Side-chain swaps in an antibody Fv modelled against a WYL domain-containing protein

The target is a WYL domain-containing protein from a Chloroflexota bacterium: MPTIRSKADYEYCLLEILRDARGRVSRVQVYRDFERRYYSSVGGEERTGSSHGGTGPPKWQRGLDDAARRLIINRKVYAPDEDSLEIV

The starting Fv, numbered sequentially along each chain, is: VH: QVQLVQSGAEVKETGESLNISCKVSGNTSKYNAISWVRQMPGNGLEWMGRIDLEDSYTNYRPSFQGHVTISADKSTSTAYLQWRSLKASDTAMYYCAREAVKETGGRLTLTPIDIWGQGTMVTVSS VL: EIVMTQSPLTLPVTPGAPASISCRSSQSVQTFSGKYMLDWYLQKPGQSPQLLIYLVSNRFSGVPDRFSGSGSGTDFTLKISRVEAEDVGVYYCMQNLRTDDFGQGTRLEIK

Predicted starting complex, target first:
């Protein structure tokens, strides 16, 4: 797996997690599954906090959130409720 | 409160280029996606494609891929529909329409397509 | 691409009478969580389309309660309990599970 940092990288990873789940997955479980599967491939910048000074949630969480938004708009992912995602 | 305002009617000749616009105004959601919808004279509605105004991520109905270009300017909240070379068969009413992804506390909710522009009539003569 | 087929294509109705419009999808529009991604629009003469119903049965803000939607599987119905003159126009169903696909439209007329 190449280094994860691009929009397409996050979309690929999110789609793989959701396809394997065959149903709805909570947002928290998406982060846990991503970390379990892909953290060793996450680029150094993407591991740092999203707030000033490198604190706050890791940037890769924002990367997944942005990927979810794009995939929902593109009809590849559905949000059945505010806390869950599923493959279309 | 939220409005989609489209550019005015166009009368063009075959082979000319054209760029029509759709501006989102008012108190908008954080993320907006704009669809373009064609209505040929006497015919129904046909979805052409959609653009995410935040990062210009675009998708097309395959039959329109390569025939039109959908683009956006985030700073003005404006989407565009562009032709490099118009054909007589491009004569139609073109609507833009908005759906939003609302974000509350990290949660995402997709609205239906709830707001439509007034339409832009494009007439292409031979 | 999902083909959306409406019937009838033209629906003449006596004022005050009920109306029913059918929409059928060529394949499922259901999500894994069981929701049907099916919306209804009205285009009044000379106007832009407007949303009436989303997710099969939810009336959009400002839509009168004489409009109702139902359906499941691949078969969906829009009903108007008492047609009024202002209801004249073309009604479209649309699926938005995969891409966005409109039905061909049903023209409601007063006879």
């Amino acid at each position: 797996m190449p280094t994860i940092r691009s929009k397409a990288d996050y979309e690929y990873c999110l789609l793989e997690i959701l396809r394997d789940a065959r149903g709805r997955v909570s947002r928290v479980q998406v982060y846990r599954d991503f970390e379990r599967r892909y953290y060793s491939s996450v680029g150094g910048e993407e591991r740092t906090g999203s707030s000033h000074g490198g604190t706050g949630p890791p940037k890769w969480q924002r990367g997944l959130d942005d990927a979810a938004r794009r995939l929902i708009i593109n009809r590849k992912v559905y949000a059945p409720d505010e806390d869950s995602l599923e493959i279309v | 409160q939220v409005q989609l305002v489209q550019s005015g009617a166009e009368v063009k000749e075959t082979g000319e280029s054209l760029n029509i616009s759709c501006k989102v105004s008012g108190n908008t959601s954080k993320y907006n996606a704009i669809s373009w919808v064609r209505q040929m004279p006497g015919n129904g509605l046909e979805w052409m494609g959609r653009i995410d105004l935040e990062d210009s991520y675009t998708n097309y109905r395959p039959s329109f891929q390569g025939h039109v270009t959908i683009s956006a300017d985030k700073s003005t909240s404006t989407a565009y529909l562009q032709w490099r070379s118009l054909k007589a068969s491009d004569t139609a009413m073109y609507y833009c329409a908005r759906e939003a992804v609302k974000e509350t506390g990290g949660r995402l909710t997709l609205t239906p397509i709830d707001i439509w522009g007034q339409g832009t009539m494009v007439t292409v003569s031979s | 691409e999902i083909v959306m087929t409406q019937s009838p294509l033209t629906l003449p109705v006596t004022p005050g009478a009920p109306a029913s419009i059918s929409c059928r999808s060529s394949q499922s529009v259901q999500t894994f969580s069981g929701k049907y991604m099916l919306d209804w629009y009205l285009q009044k003469p000379g106007q832009s389309p407007q949303l009436l119903i989303y997710l099969v049965s939810n009336r959009f803000s400002g839509v009168p309660d004489r409009f109702s939607g139902s359906g499941s599987g691949t078969d969906f119905t829009l009903k108007i309990s008492r047609v009024e003159a202002e209801d004249v126009g073309v009604y479209y169903c649309m699926q938005n599970l995969r891409t966005d696909d409109f039905g061909q439209g049903t023209r409601l007329e007063i006879k």

Every structure here, and every gain, loss or lack of change in binding, is a computational estimate rather than a measurement.

The first round swaps heavy-chain Tyr31 to Glu, heavy-chain Tyr57 to Asp and light-chain Leu97 to Asp. On the target, the old residues rest against Arg69, against Arg70 and Asn74, and against Val88, respectively. The prediction: a far worse binder. No reliable pose emerges, and the starting design remains the template, the best design so far. Trading this much packing surface for charge may be costly, though no single swap can be blamed.

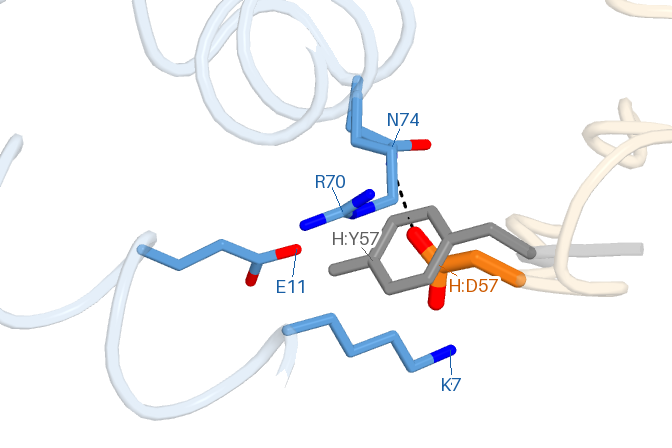
Heavy-chain Tyr57 to Asp near target Lys7, Arg70 and Asn74, with the old side chain gray, the new one orange and the target blue. Dashes in these pictures mark polar contacts in a single prediction; the discussion ignores those that don't recur across predictions.

Next, heavy-chain Leu108, which lies in CDR-H3 against target Ala68, Arg69 and Ile72, becomes Pro. This likely leaves complex formation unaffected in the model, and the template stands. Proline keeps Arg69 and Ile72 but not Ala68, suggesting that leucine's full reach is unnecessary.

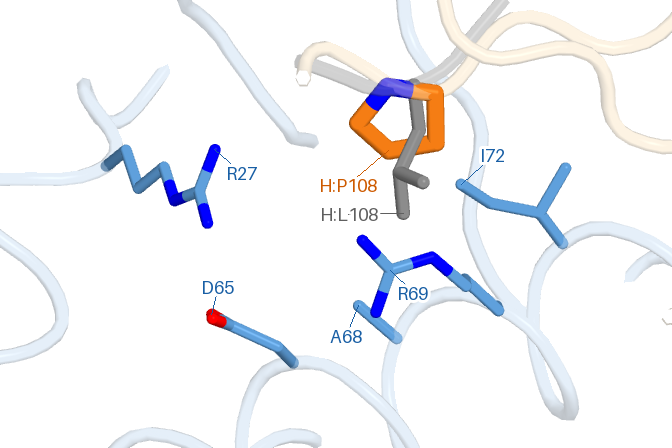
Heavy-chain Leu108 to Pro, with target Ala68, Arg69 and Ile72.

Heavy-chain Asn32 to Val alters a CDR-H1 residue with no lasting target contact. The predicted outcome is essentially no change in affinity. Valine makes no steady contact either, which probably explains the indifference, and it is not kept.

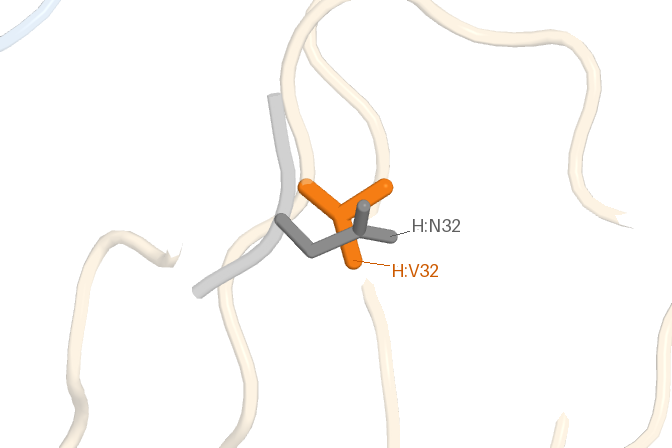
Heavy-chain Asn32 to Val, with no target residue near enough to draw.

The fourth round combines heavy-chain Tyr31 to Trp, heavy-chain Leu108 to Tyr and light-chain Lys35 to Ile. Both heavy-chain residues touch target Arg69, the leucine also meets Ala68 and Ile72, and the lysine lies on target Tyr78. With these swaps, the modelled binder appears to bind less tightly, and they are dropped. Trp31 and Ile35 keep their partners, while Tyr108 gains a backbone hydrogen bond to target Arg27 but leaves Ala68 and Ile72. The larger rings may fit poorly, although their effects cannot be separated.

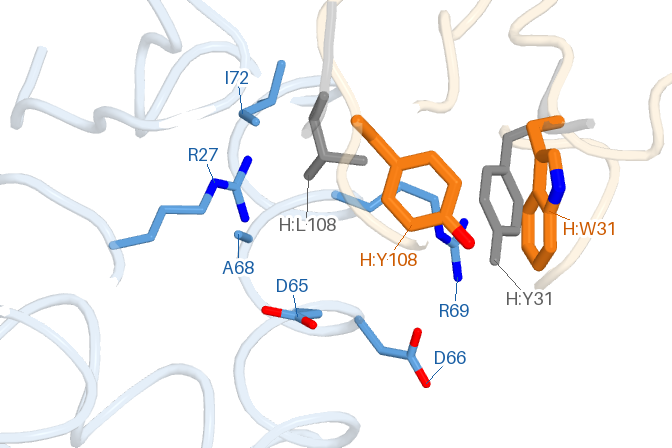
Heavy-chain Leu108 to Tyr and Tyr31 to Trp, with target Arg27, Arg69 and Ile72.

Light-chain Arg98, in CDR-L3, leans on target Val88 and is swapped to Glu. The computed result: a far worse binder, with no dependable pose, so the arginine stays. Val88 ends the target sequence shown, and a glutamate might be repelled by its terminal carboxylate or by nearby light-chain Asp100.

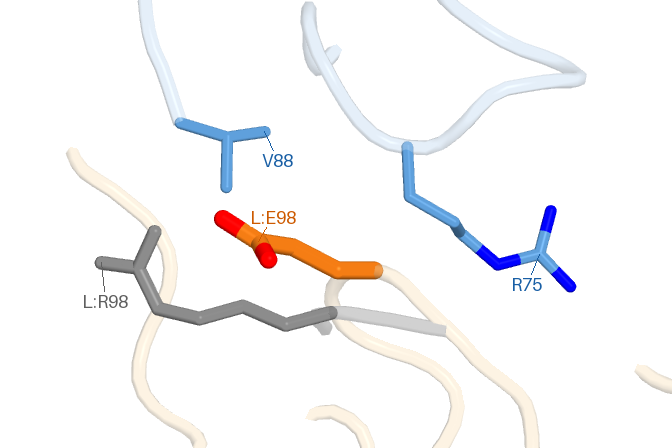
Light-chain Arg98 to Glu, superimposed on the template's pose, with target Arg75 and Val88.

Heavy-chain Leu108 to Val shortens the side chain facing target Ala68, Arg69 and Ile72. By prediction, this likely favors complex formation, and the variant becomes the template. Valine touches Arg69 and makes a backbone hydrogen bond to target Arg27, while neighboring heavy-chain Arg107 settles against Arg27 despite their like charges. A compact residue may let the loop sit differently. The hydrogen bond alone is an unlikely explanation, since Tyr108 also makes it.

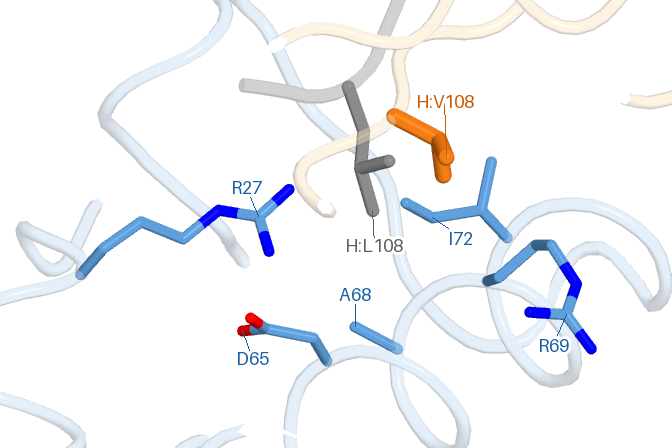
Heavy-chain Leu108 to Val, with target Arg27, Ala68, Arg69 and Ile72.

Light-chain Lys35, which now only grazes target Tyr78 and Pro80, changes to Asn. Predicted affinity is about the same, and the template holds. The amide hydrogen-bonds to Tyr78, but such a bond may merely replace one to water.

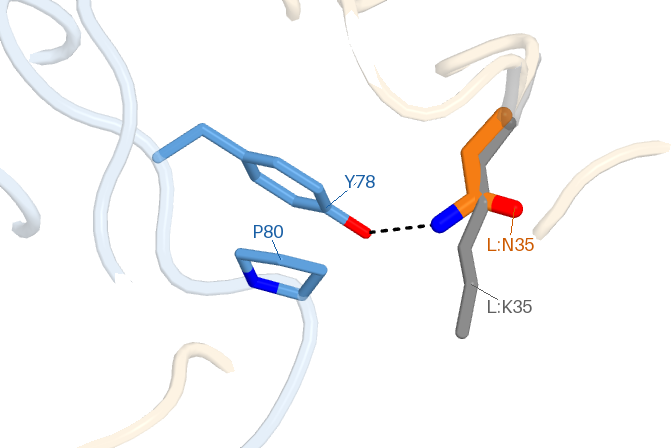
Light-chain Lys35 to Asn, with target Tyr78 and Pro80.

Round eight makes three heavy-chain swaps: Asp55 to Glu, Tyr57 to Glu and Glu103 to Asp. In CDR-H2, Asp55 forms salt bridges with target Arg69 and Arg70, and Tyr57 covers Arg70 and Asn74; Glu103 has no steady partner. With this set, the binder appears to bind more tightly in the prediction, and all three are carried forward. Glu55 bridges to target Lys7 and Arg69 and rests on Arg70, Glu57 hydrogen-bonds to Asn74, and Asp103 remains unengaged. Long acidic side chains plausibly suit this basic surface, but the credit belongs to the group.

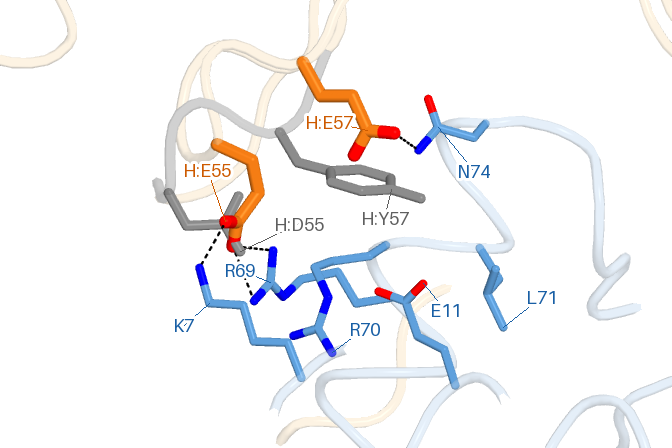
Heavy-chain Asp55 to Glu and Tyr57 to Glu, with target Lys7, Arg69, Arg70 and Asn74.

Heavy-chain Val108, touching target Arg69 and bonded through its backbone to Arg27, now becomes Pro. The prediction: a better binder, and the new template. Proline retains those contacts and adds packing against Arg27 and Ile72, while heavy-chain Tyr31 and Ala33 close onto target Ile73. Its ring may steady the loop in a well-packed shape. Since proline offers no gain over leucine in the second round, its benefit may depend on the intervening swaps.

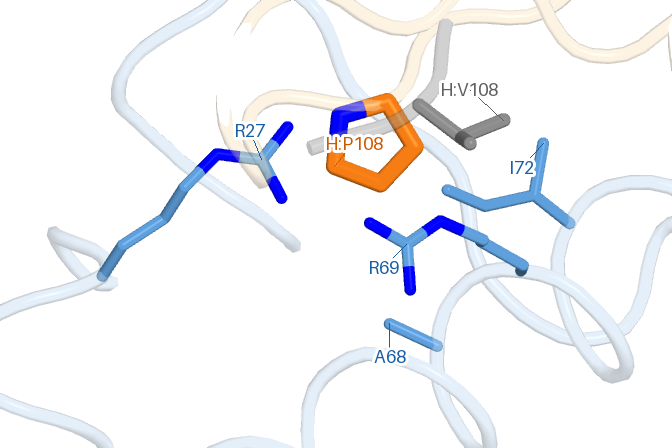
Heavy-chain Val108 to Pro, with target Arg27, Arg69 and Ile72.

The tenth round joins heavy-chain Ser29 to Asp with light-chain Phe32 to Leu and Lys35 to Asn. The serine has no stable contact, the phenylalanine lies against target Arg22 and Ile87 with a backbone hydrogen bond to Glu86, and the lysine rests on target Tyr78 and Pro80. Together the swaps likely leave modelled complex formation unaffected, and none is kept. Asp29 finds no partner, Leu32 loses only Arg22, and Asn35 gives up Pro80 while hydrogen-bonding to Tyr78, so the exchanges may roughly balance.

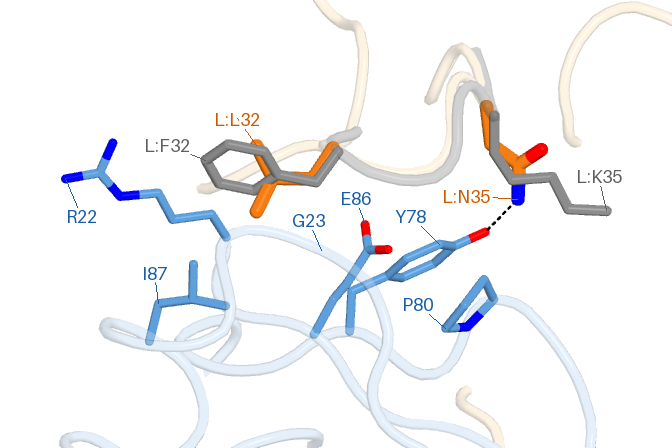
Light-chain Phe32 to Leu and Lys35 to Asn, with target Arg22, Tyr78, Pro80, Glu86 and Ile87.

Heavy-chain Arg50 to Asp, Gly106 to Asn and Pro108 to Trp follow. Arg50 sits against the like-charged target Arg75, Gly106 skims target Arg27 and Arg69, and Pro108 contacts Arg27, Arg69 and Ile72. The predicted outcome is a loss of affinity, leaving the template unchanged. Asp50 forms no lasting contact, Asn106 engages Arg27, and Trp108 spreads from target Asp65 to Leu85. Meanwhile heavy-chain Tyr31 leaves target Ile73, and heavy-chain Asp103 loses a salt bridge it has acquired with Arg69. The bulky ring may gain contacts by displacing better ones, though the other swaps could be responsible.

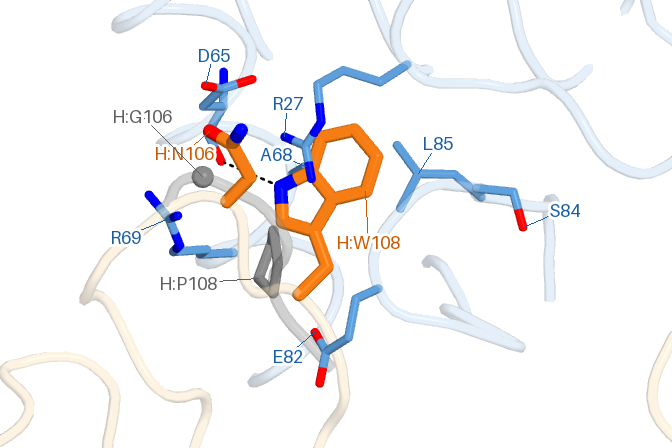
Heavy-chain Pro108 to Trp and Gly106 to Asn, with target Arg27, Asp65, Arg69, Glu82 and Leu85.

Light-chain Phe32 to Leu is then made alone, at the CDR-L1 contact with target Arg22, Glu86 and Ile87. With leucine, the modelled binder appears to bind just as tightly, and the template is retained. The backbone bond to Glu86 and the packing on Ile87 survive, suggesting that the ring's contact with Arg22 is dispensable.

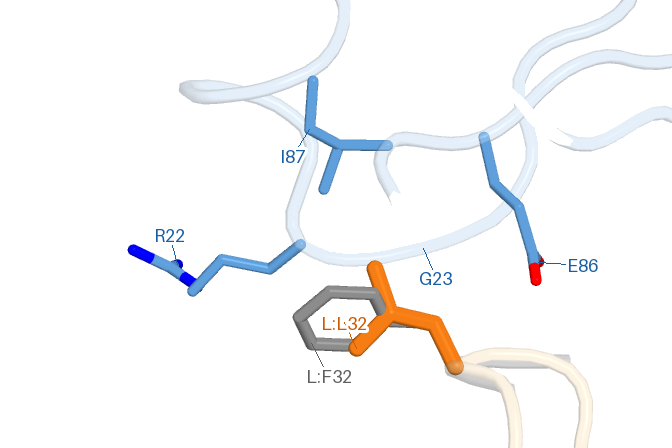
Light-chain Phe32 to Leu, with target Arg22, Glu86 and Ile87.

Light-chain Lys35 to Asn also returns alone, the lysine still resting on target Tyr78 and Pro80. The computed result: no appreciable change in binding, so lysine stays. Asparagine touches and hydrogen-bonds to Tyr78, apparently an even trade for the longer side chain.

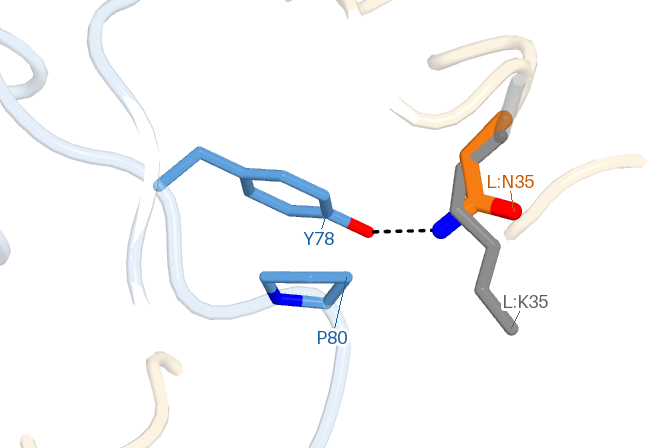
Light-chain Lys35 to Asn, beside target Tyr78 and Pro80.

Round fourteen swaps heavy-chain Asp52 to Val, Glu57 to Thr and Leu110 to Asn. Asp52 hydrogen-bonds to target Asn74, Glu57 touches Asn74 and pairs with target Lys76, and Leu110 covers target Ile72 and Ile73. The combination likely disfavors complex formation, by a wide predicted margin, and is discarded. Val52 shifts to Ile73, Thr57 scarcely reaches Asn74, and Asn110 meets Ile72 and Tyr78; heavy-chain Glu55 also loses target Lys7. Removing acids from a basic patch and setting an amide against a nonpolar one could each contribute.

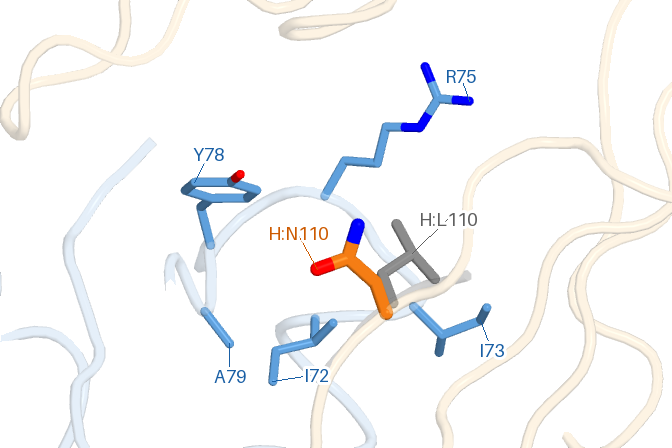
Heavy-chain Leu110 to Asn, with target Ile72, Ile73 and Tyr78.

Light-chain Phe32 to Ile places a branched side chain where the ring meets target Arg22 and Ile87. The prediction is little change in affinity, and phenylalanine stays. Like leucine, isoleucine preserves the Ile87 contact and the backbone bond to target Glu86. Both variants also lose the contact between heavy-chain Pro108 and target Arg27, which suggests that it is not essential.

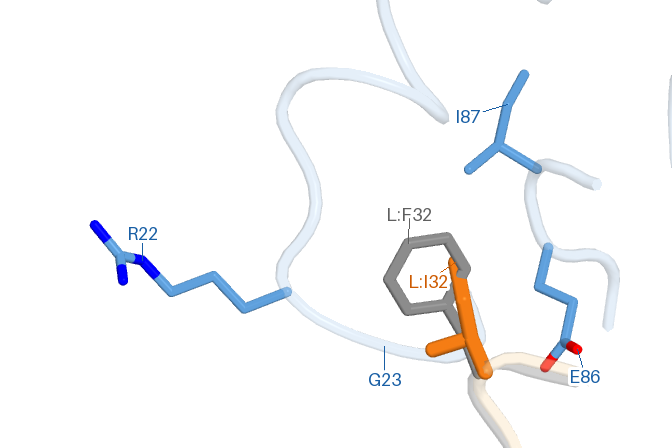
Light-chain Phe32 to Ile, with target Arg22, Glu86 and Ile87.

Light-chain Leu55, in CDR-L2, just brushes target Tyr78 and is swapped to Glu. With glutamate, the binder appears to bind about as tightly in the model, and the swap is not adopted. It hydrogen-bonds to Tyr78, but the cost of shedding water may offset the gain.

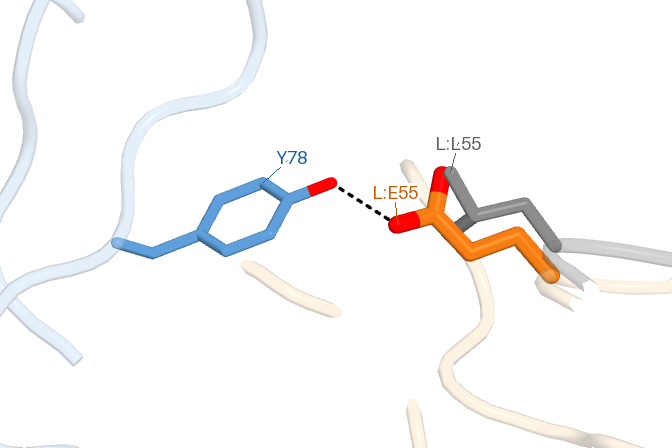
Light-chain Leu55 to Glu, with target Tyr78.

The best design overall is the template from round nine, carrying heavy-chain Asp55 to Glu, Tyr57 to Glu, Glu103 to Asp and Leu108 to Pro. Its interface is confidently modelled, and it is predicted to bind far better than the start: VH: QVQLVQSGAEVKETGESLNISCKVSGNTSKYNAISWVRQMPGNGLEWMGRIDLEESETNYRPSFQGHVTISADKSTSTAYLQWRSLKASDTAMYYCAREAVKDTGGRPTLTPIDIWGQGTMVTVSS VL: EIVMTQSPLTLPVTPGAPASISCRSSQSVQTFSGKYMLDWYLQKPGQSPQLLIYLVSNRFSGVPDRFSGSGSGTDFTLKISRVEAEDVGVYYCMQNLRTDDFGQGTRLEIK

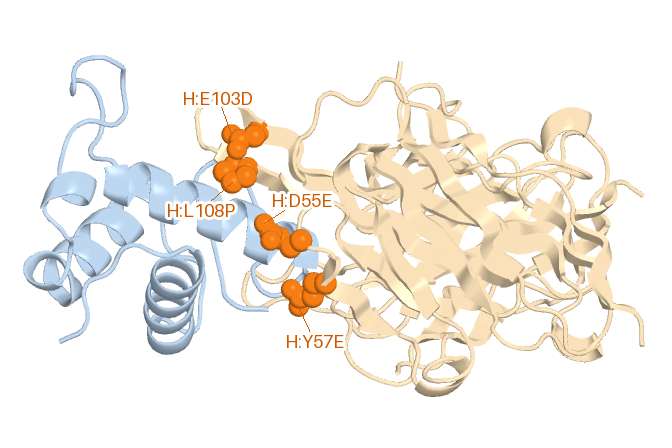
The final complex, with the target pale blue, the binder pale orange and the changed side chains as orange spheres.

For this target, the predictions favor acidic and polar partners around its basic residues and Asn74. Heavy-chain Glu55 pairs with target Lys7, Glu57 with Lys76 and Asp103 with Arg69, while heavy-chain Asp52 hydrogen-bonds to Asn74. Heavy-chain Glu99 and light-chain Asp100 both hold target Arg75. Beside these, target Ile72 and Ile73 are covered by nonpolar surface from heavy-chain Tyr31, Ala33, Val101, Pro108 and Leu110, with a compact residue preferred at 108.

On the light chain, the predictions favor keeping Arg98 at target Val88 and accept Phe, Leu or Ile at position 32, while extra hydrogen bonds to target Tyr78 bring no evident gain. The clearest thing to avoid is glutamate at light-chain 98. With less certainty, because these swaps come only in groups, the predictions also discourage large aromatics at heavy-chain 108, removing the CDR-H2 acids, and putting polar or charged residues at heavy-chain 31 and 110.